Q: The target is a helix-turn-helix transcriptional regulator from a Candidatus Competibacteraceae bacterium: MSDDVGHAIVIRRAILKMTQADLARRVGVTRNYISMIETGERPLTDDLLQKISAALGCKPEELTKWQQVA

The starting antibody Fv, numbered sequentially along each chain, is: VH: QVQLVQSGAEVKKPGASVKVSCKASGYNFTDGYMVWVRQAPGQGLEWMGDLLVFFDDAFYSENFKGRVTMTRDTSTSTVYMELSSLRSEDTAVYYCARLDPVIGALSHWGQGTLVTVSS VL: DIQMTQSPSSLSASVGDRVTITCQASQDIENELSWYQQKPGKAPKLLIYYASNLADGVPSRFSGSGSGQDYTLTISSLQPEDFATYYCLQSYDKPYTFGQGTKLEIK

Backbone model:
């Protein structure tokens, strides 16, 4: 479940040509924190999900419901 | 003028707990991380963990095996580190330090708090 | 865990000398390394961040270099106030780890 969100983040960052460091800066966290979110080593809280989705220019459900997107 | 002011020295017996405070001023308290680093007498620096302040999200070193807890009180701009089940090898100076995620480094340090654990 | 090996453990030098201190990481840390100075009884002070950037208020005689696994702190002309212990810190992956320190002493 958290692994699916992590993959969604990786894919959206790649589309925007954003590095982990770029996303981290916009969210106000370290690069390694983003890395842990993406690999599923760190759970994604609701507040952080909102910040990440905003930085990626998408809605939170576009990250949490990745596998449901056709 | 970023300033981190820590609580005073503590003397504890083995098995007790200690809670050290770190009051921040001169910057937006919820920006970035508060890090805790300790230094035993005559030894090097040891990273204990950090707290991502805005999200109240802590990450702890495994070396402490669940004995450490980091919390914050945004109304007083204060971070706390609590270390339980104290042992004599926990005798050290404990520092809080601000990590600015933009530079990825410990830009400002508290003055340190000596915790002495004696049997 | 990423291990940081700092060399030398201690160093004797004279005022005016050029001094180098090295840190080697057990893996590539992509320049996420910082250098700190600590004098007895005092908190550490940030000197260099992201391998090579001079922190605010730090004299220009301090410089950092390196990449990958190998990093160097250089003091170009040693001053009396530079006698201290120096530490590197990797902030690439948690747990963050310090080098064991280099004590720089007056000769």
């Amino acid at each position: 479940m958290s692994d699916d969100v992590g993959h969604a983040i990786v894919i959206r960052r790649a589309i925007l040509k954003m590095t982990q460091a770029d996303l981290a800066r916009r969210v106000g966290v370290t690069r390694n924190y983003i890395s842990m979110i993406e690999t599923g080593e760190r759970p994604l809280t609701d507040d952080l999900l909102q910040k990440i989705s905003a930085a990626l220019g998408c809605k939170p459900e576009e990250l949490t419901k990745w596998q449901q997107v056709a | 003028q970023v300033q981190l002011v820590q609580s005073g020295a503590e003397v504890k017996k083995p098995g007790a707990s200690v809670k050290v405070s770190c009051k921040a001023s001169g910057y937006n308290f919820t920006d970035g991380y508060m890090v805790w680093v300790r230094q035993a007498p005559g030894q090097g620096l040891e990273w204990m963990g950090d707290l991502l302040v805005f999200f109240d999200d802590a990450f702890y070193s495994e070396n402490f095996k669940g004995r450490v807890t980091m919390t914050r009180d945004t109304s007083t701009s204060t971070v706390y580190m609590e270390l339980s089940s104290l042992r004599s090898e926990d005798t050290a100076v404990y520092y809080c330090a601000r990590l600015d995620p933009v530079i990825g480094a410990l830009s400002h340090w508290g003055q340190g708090t000596l915790v002495t654990v004696s049997s | 865990d990423i291990q940081m090996t700092q060399s030398p453990s201690s160093l004797s030098a004279s005022v005016g000398d050029r001094v180098t201190i090295t840190c080697q990481a057990s893996q590539d840390i992509e320049n996420e390394l910082s250098w700190y100075q600590q004098k007895p009884g005092k908190a550490p002070k940030l000197l260099i961040y992201y391998a090579s950037n001079l922190a605010d208020g730090v004299p220009s005689r301090f410089s950092g270099s390196g990449s990958g696994q190998d990093y160097t702190l250089t003091i170009s002309s040693l001053q009396p106030e530079d006698f201290a212990t120096y530490y590197c810190l990797q902030s690439y992956d948690k747990p963050y780890t310090f080098g064991q320190g280099t004590k720089l002493e007056i000769k």

A: Every effect described here rests on a prediction model's assessment of the interface, so structures and outcomes alike are computed, not measured.

Q: What happens with tyrosine in place of heavy Phe55, aspartate in place of light Tyr92 and glutamate in place of light Tyr96?

A: Predicted affinity falls sharply, and the starting design remains the running best. Heavy Phe55, in CDR-H2, originally rests against target Asp47, Leu48 and Lys51, while light Tyr92 and Tyr96, in CDR-L3, hold target Arg31 and Asn32 respectively. The new design cannot be placed reliably on the target, and no single replacement can be blamed.

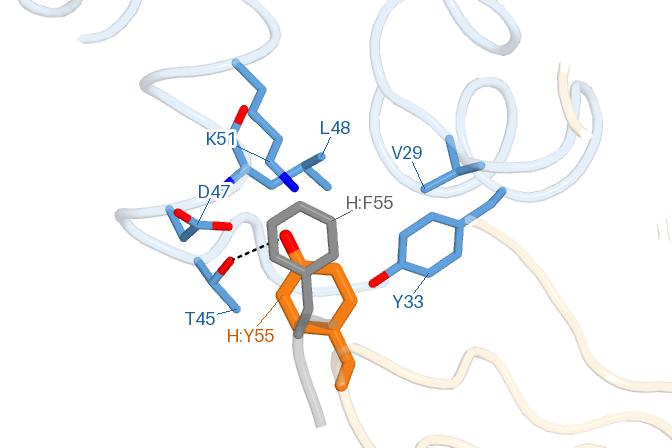
Tyrosine (new, orange) in place of heavy Phe55 (old, gray), with target residues including Asp47, Leu48 and Lys51 in blue. The close-ups each come from a single predicted structure, whose polar contacts are dashed; the text counts only contacts that most of the models share.

Q: And glutamate in place of light Tyr92, on its own?

A: It is predicted to weaken binding greatly. The tyrosine lies against target Arg31 and hydrogen-bonds to it through its own backbone. Glutamate could in principle pair with arginine, but no dependable pose emerges, suggesting that charge cannot substitute for the ring's broad surface.

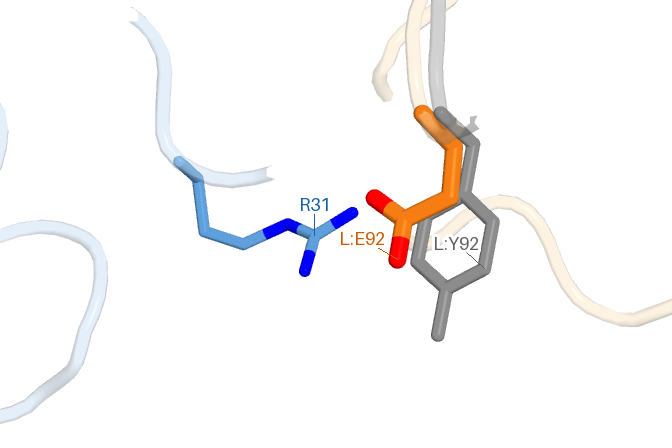
Glutamate in place of light Tyr92, laid onto the earlier design's pose beside target Arg31.

Q: What about leucine in place of heavy Asp57, in CDR-H2?

A: This design is predicted to bind more weakly. The aspartate forms a salt bridge with target Arg42, and both touches and hydrogen-bonds to target Tyr33. Leucine's side chain can make neither polar interaction, which probably explains the loss, though the new pose is uncertain.

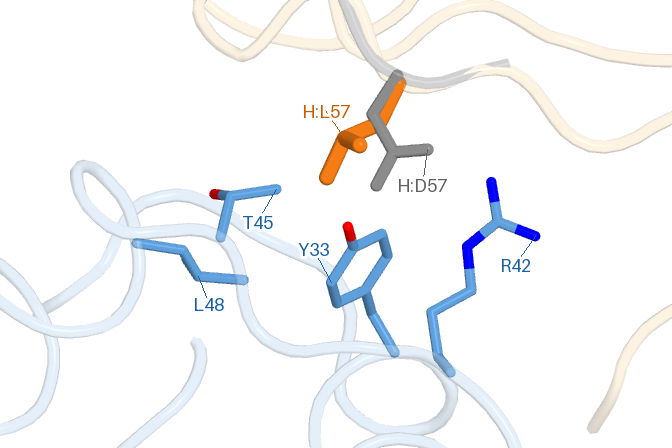
Leucine in place of heavy Asp57, laid onto the earlier design's pose near target Tyr33 and Arg42.

Q: What comes of isoleucine in place of heavy Phe55, glutamate in place of heavy Asp57 and phenylalanine in place of heavy Leu99?

A: The modelled interface deteriorates severely, leaving no trustworthy pose. The design removes the ring beside target Leu48, lengthens the acid that pairs with target Arg42, and enlarges a CDR-H3 residue that grazes target Thr30. Any of these could disturb the fit.

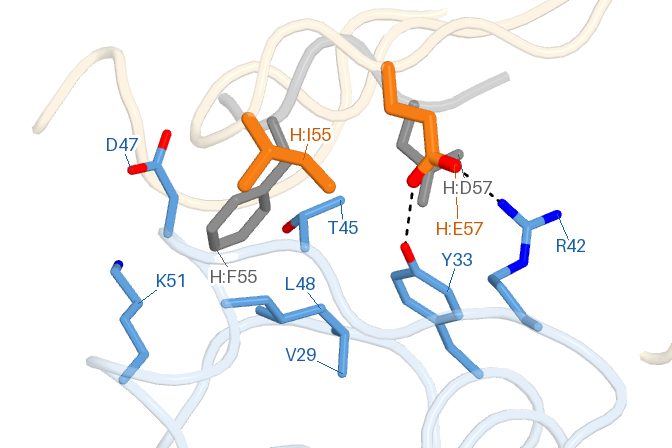
Isoleucine in place of heavy Phe55 and glutamate in place of heavy Asp57, with target Tyr33, Arg42, Leu48 and Lys51.

Q: How does aspartate fare in place of heavy Val102, in CDR-H3?

A: It is predicted to improve binding, and this design becomes the running best. The valine has no consistent contact, whereas the aspartate just reaches target Arg25. Attraction between opposite charges is a plausible reason, but the contact is too light to settle it.

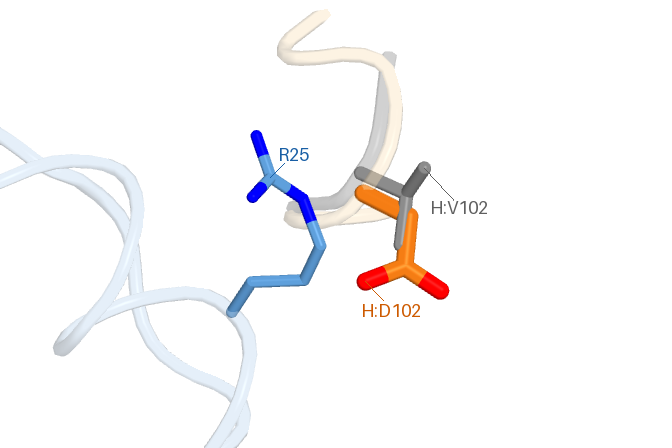
Aspartate in place of heavy Val102, with target Arg25.

Q: Building on that, what does leucine do in place of heavy Tyr33, in CDR-H1?

A: Predicted affinity is about the same, and the running best keeps its tyrosine. That residue lies over target Val29 and Thr30 and hydrogen-bonds to the latter. With leucine the antibody adopts a different pose, in which the new side chain meets target Arg25, so the tie does not show that the two residues do the same job.

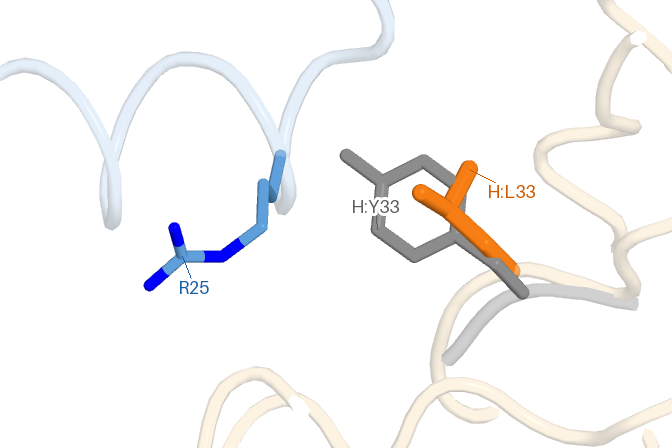
Leucine in place of heavy Tyr33 near target Arg25, with the old binder laid onto the new pose.

Q: And alanine in place of heavy Leu99?

A: Predicted affinity falls steeply, and the pose becomes unreliable. The leucine only brushes target Thr30, so its target contacts do not explain the loss. It may help support the shape of CDR-H3.

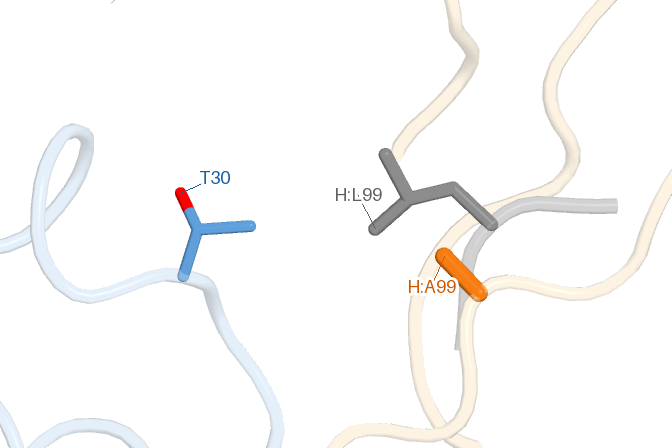
Alanine in place of heavy Leu99, with target Thr30.

Q: What about phenylalanine in place of heavy Tyr33, tyrosine in place of heavy Phe54 and glutamine in place of light Glu32?

A: Together they are predicted to impair binding severely, with no clear pose. Heavy Tyr33, a hydrogen-bond partner of target Thr30, loses its hydroxyl, and light Glu32 loses the charge behind its salt bridge to target Arg31. Heavy Phe54 has no stable contact in the running best. The individual effects cannot be separated.

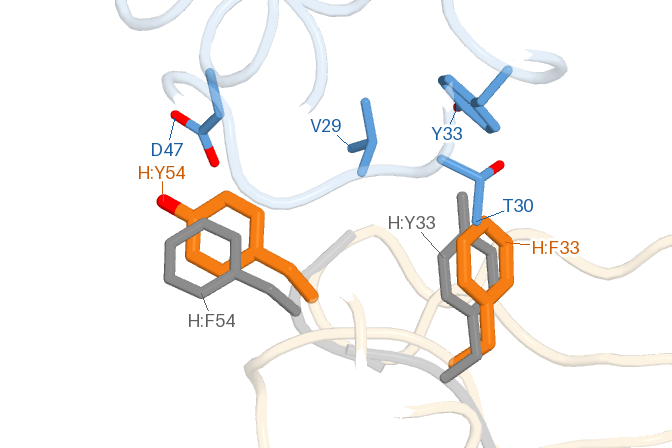
Phenylalanine in place of heavy Tyr33 and tyrosine in place of heavy Phe54, laid onto the earlier design's pose near target Val29, Thr30, Tyr33 and Asp47.

Q: What does tyrosine do in place of light Lys94, in CDR-L3?

A: This design is predicted to bind much more tightly and becomes the running best. The lysine only skims target Asn32 and Met36, while the tyrosine settles against that methionine. Aromatic rings suit methionine's nonpolar, sulfur-containing side chain, and the gain apparently outweighs a lost hydrogen bond from the backbone of light Ser91 to target Asn32.

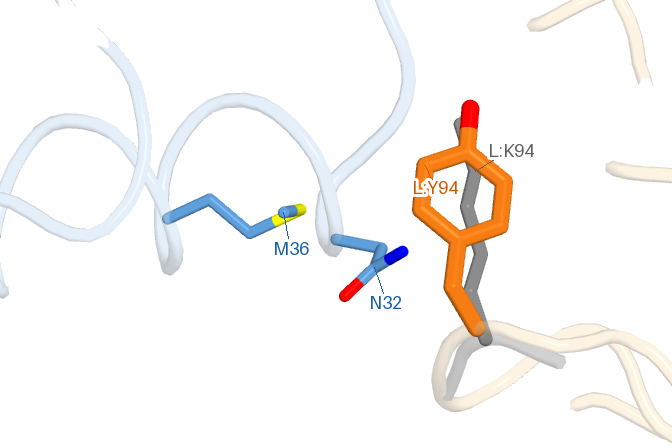
Tyrosine in place of light Lys94, with target Asn32 and Met36.

Q: What about glutamate in place of heavy Asp57, this time alone?

A: It is predicted to weaken binding. The glutamate keeps the hydrogen bond to target Tyr33 but loses the packing there and the salt bridge to target Arg42. Heavy Phe54, which leans on target Lys51 in the running best, loses that contact too. The charge is unchanged, so the extra length seems to fit poorly in these surroundings.

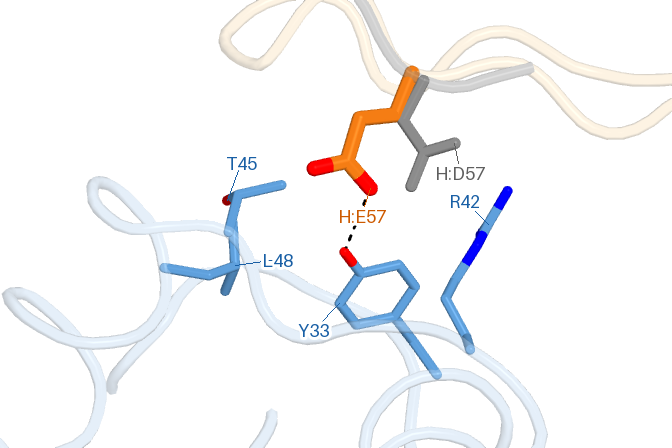
Glutamate in place of heavy Asp57, with target Tyr33, Arg42 and Thr45.

Q: And leucine in place of light Tyr96?

A: Predicted affinity falls. The tyrosine hydrogen-bonds to target Asn32, whereas leucine, shorter and nonpolar, finds no lasting contact. Heavy Pro101 also comes away from target Thr30, so the cost may extend beyond the missing bond.

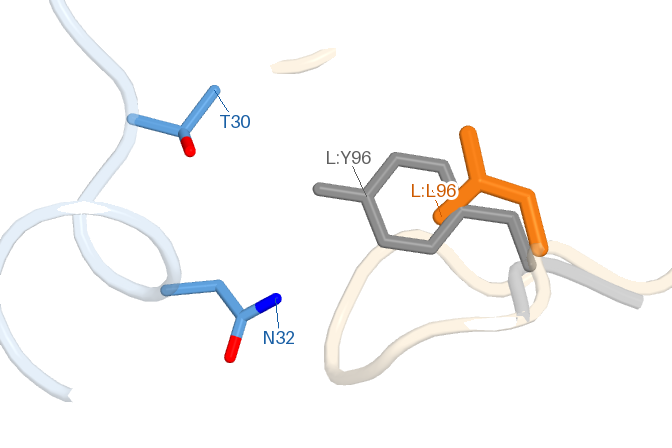
Leucine in place of light Tyr96, with target Thr30 and Asn32.

Q: How does aspartate fare in place of light Asn31, in CDR-L1?

A: Predicted binding is essentially unchanged, and the replacement is not kept. Neither residue engages the target consistently, so the added charge appears to have no partner.

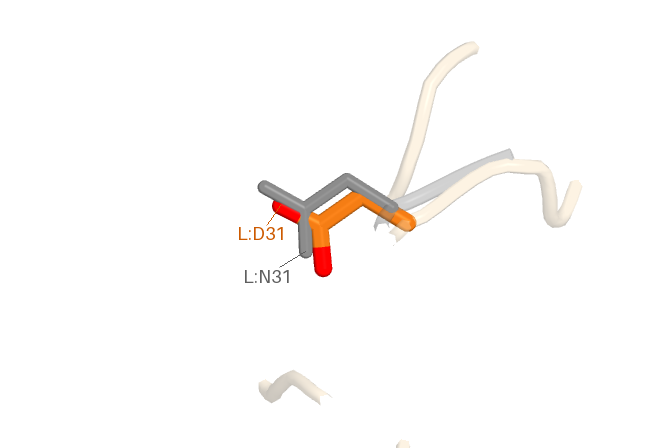
Aspartate in place of light Asn31, with no target residue close enough to be drawn.

Q: And next door, alanine in place of light Glu32?

A: That is predicted to impair binding greatly. The glutamate lies along target Arg31 and forms a salt bridge with it, and the small, neutral alanine does neither. An acid that reaches this arginine looks like one of the interface's anchors.

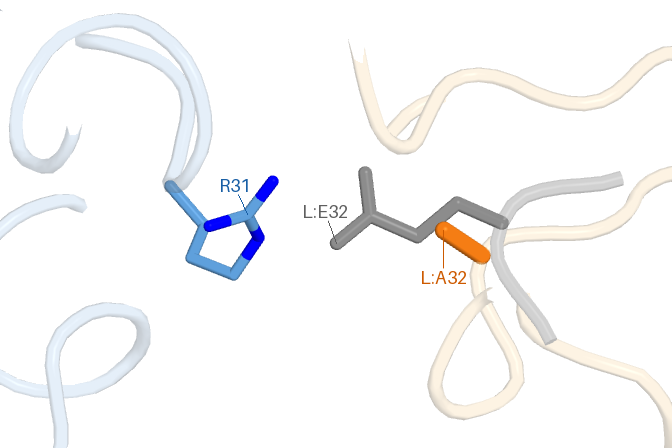
Alanine in place of light Glu32, with target Arg31.

Q: What comes of glutamate in place of heavy Phe54, glutamate in place of heavy Asp57 and threonine in place of light Asp93?

A: Predicted affinity rises, and all three replacements enter the running best. Heavy Glu54 forms a salt bridge with target Lys51, where the phenylalanine offered only packing. Heavy Glu57 keeps the aspartate's contacts with target Tyr33 and Arg42 and adds a hydrogen bond to target Thr45, although the backbone of heavy Ala58 loses its bond to that arginine. Light position 93 grazes target Asn32 before and after. Since heavy Glu57 alone is unfavorable, its fit seems to depend on the accompanying changes, and no one replacement can take the credit.

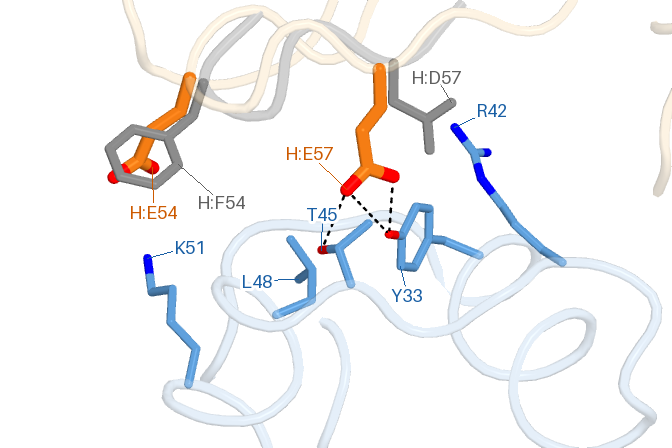
Glutamates in place of heavy Phe54 and Asp57, with target Tyr33, Arg42, Thr45 and Lys51.

Q: From there, what does tyrosine do in place of heavy Glu57?

A: The modelled interface deteriorates markedly. The salt bridge to target Arg42 and the hydrogen bonds to target Tyr33 and Thr45 disappear, and the ring makes only glancing contact with target Tyr33 and Arg42. As with leucine earlier, the site appears to miss its acid.

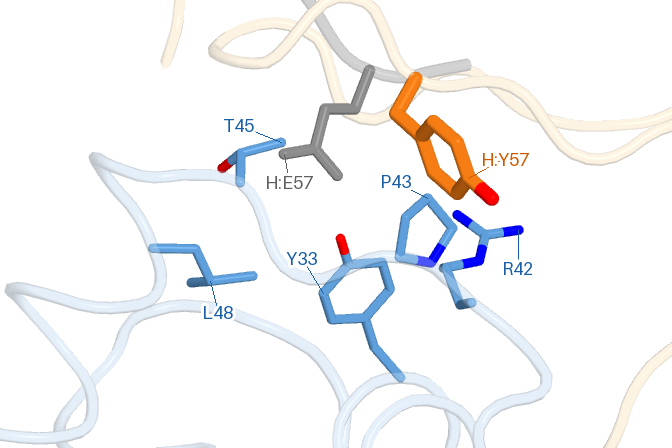
Tyrosine in place of heavy Glu57, with target Tyr33, Arg42 and Thr45.

Q: What about leucine in place of light Tyr92?

A: This design is predicted to bind far more weakly and has no reliable pose. The hydrogen bond to target Arg31 comes from the backbone, which leucine also has, so the likelier loss is the flat ring against the arginine. Neither an acid nor an aliphatic side chain stands in for it.

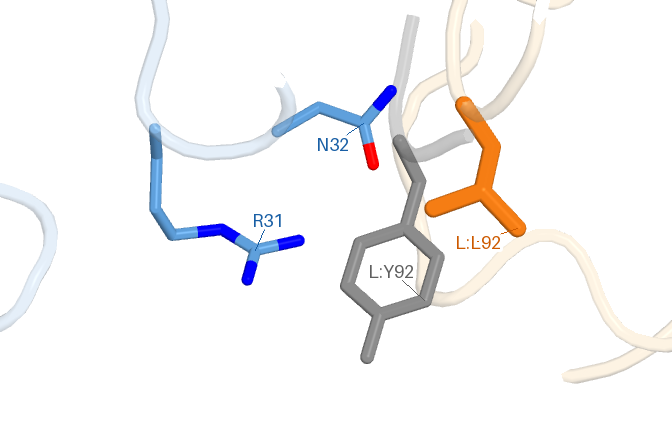
Leucine in place of light Tyr92, with target Arg31 and Asn32.

Q: What happens with aspartate in place of heavy Glu54, glutamine in place of light Tyr92 and threonine in place of light Tyr96?

A: Predicted affinity falls a long way, and the new contacts cannot be read with confidence. The acid paired with target Lys51 is shortened, and the tyrosines holding target Arg31 and Asn32 are gone. This agrees with the single replacements of those tyrosines, but says little about the shorter acid itself.

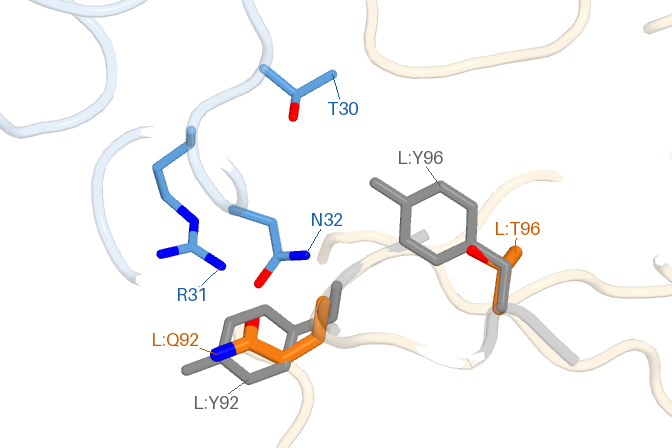
Glutamine in place of light Tyr92 and threonine in place of light Tyr96, with target Thr30, Arg31 and Asn32.

Q: And aspartate in place of heavy Thr30, phenylalanine in place of heavy Leu52 and proline in place of heavy Ala58?

A: The combination is predicted to weaken binding substantially. Local contacts hardly change: heavy position 30 still has no regular partner, 52 still rests on target Val29 and Tyr33, and 58 still brushes target Arg42. Nearby, heavy Glu57 loses its hydrogen bond to target Thr45 and gains packing against target Arg42. The bulkier ring or rigid proline may strain CDR-H2, but the contacts do not account for so large a drop.

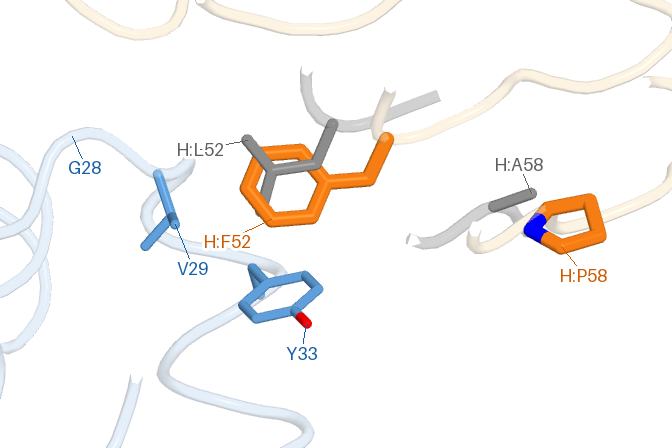
Phenylalanine in place of heavy Leu52 and proline in place of heavy Ala58, with target Gly28, Val29 and Tyr33.

Q: Which design is best overall?

A: The one that brings heavy Glu54, Glu57 and Asp102 and light Thr93 and Tyr94 into the starting antibody. It has a confidently modelled interface and is predicted to bind much more tightly than the start. Its sequence is: VH: QVQLVQSGAEVKKPGASVKVSCKASGYNFTDGYMVWVRQAPGQGLEWMGDLLVEFDEAFYSENFKGRVTMTRDTSTSTVYMELSSLRSEDTAVYYCARLDPDIGALSHWGQGTLVTVSS VL: DIQMTQSPSSLSASVGDRVTITCQASQDIENELSWYQQKPGKAPKLLIYYASNLADGVPSRFSGSGSGQDYTLTISSLQPEDFATYYCLQSYTYPYTFGQGTKLEIK

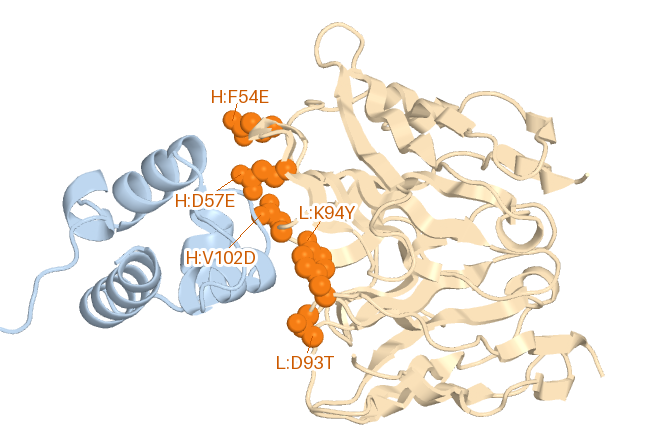
The whole final complex, with the target pale blue, the binder pale orange and side chains that differ from the start as orange spheres.

Q: What does this target want from a binder?

A: The predictions favor acids positioned to meet its basic residues: light Glu32 at target Arg31, heavy Glu54 at target Lys51, an acid at heavy 57 for target Arg42 and, more loosely, heavy Asp102 near target Arg25. Whether glutamate serves at heavy 57 seems to depend on its surroundings.

They also favor tyrosines in CDR-L3, with light Tyr92 against target Arg31, light Tyr94 against target Met36 and light Tyr96 hydrogen-bonding to target Asn32. The heavy chain supplies further aromatic and nonpolar packing, though its individual roles are less well established. Heavy Tyr33 and Pro101 cover target Val29 and Thr30, heavy Leu52 meets target Val29 and Tyr33, heavy Phe55 lies on the helix around target Leu48, and heavy Phe59 rests on target Met36.

The predictions disfavor removing the acids at light 32 or heavy 57, trading the tyrosines at light 92 or 96 for nonaromatic residues, and shrinking heavy Leu99 to alanine. Added negative charge appears useful where it reaches a basic partner without displacing a ring the interface depends on.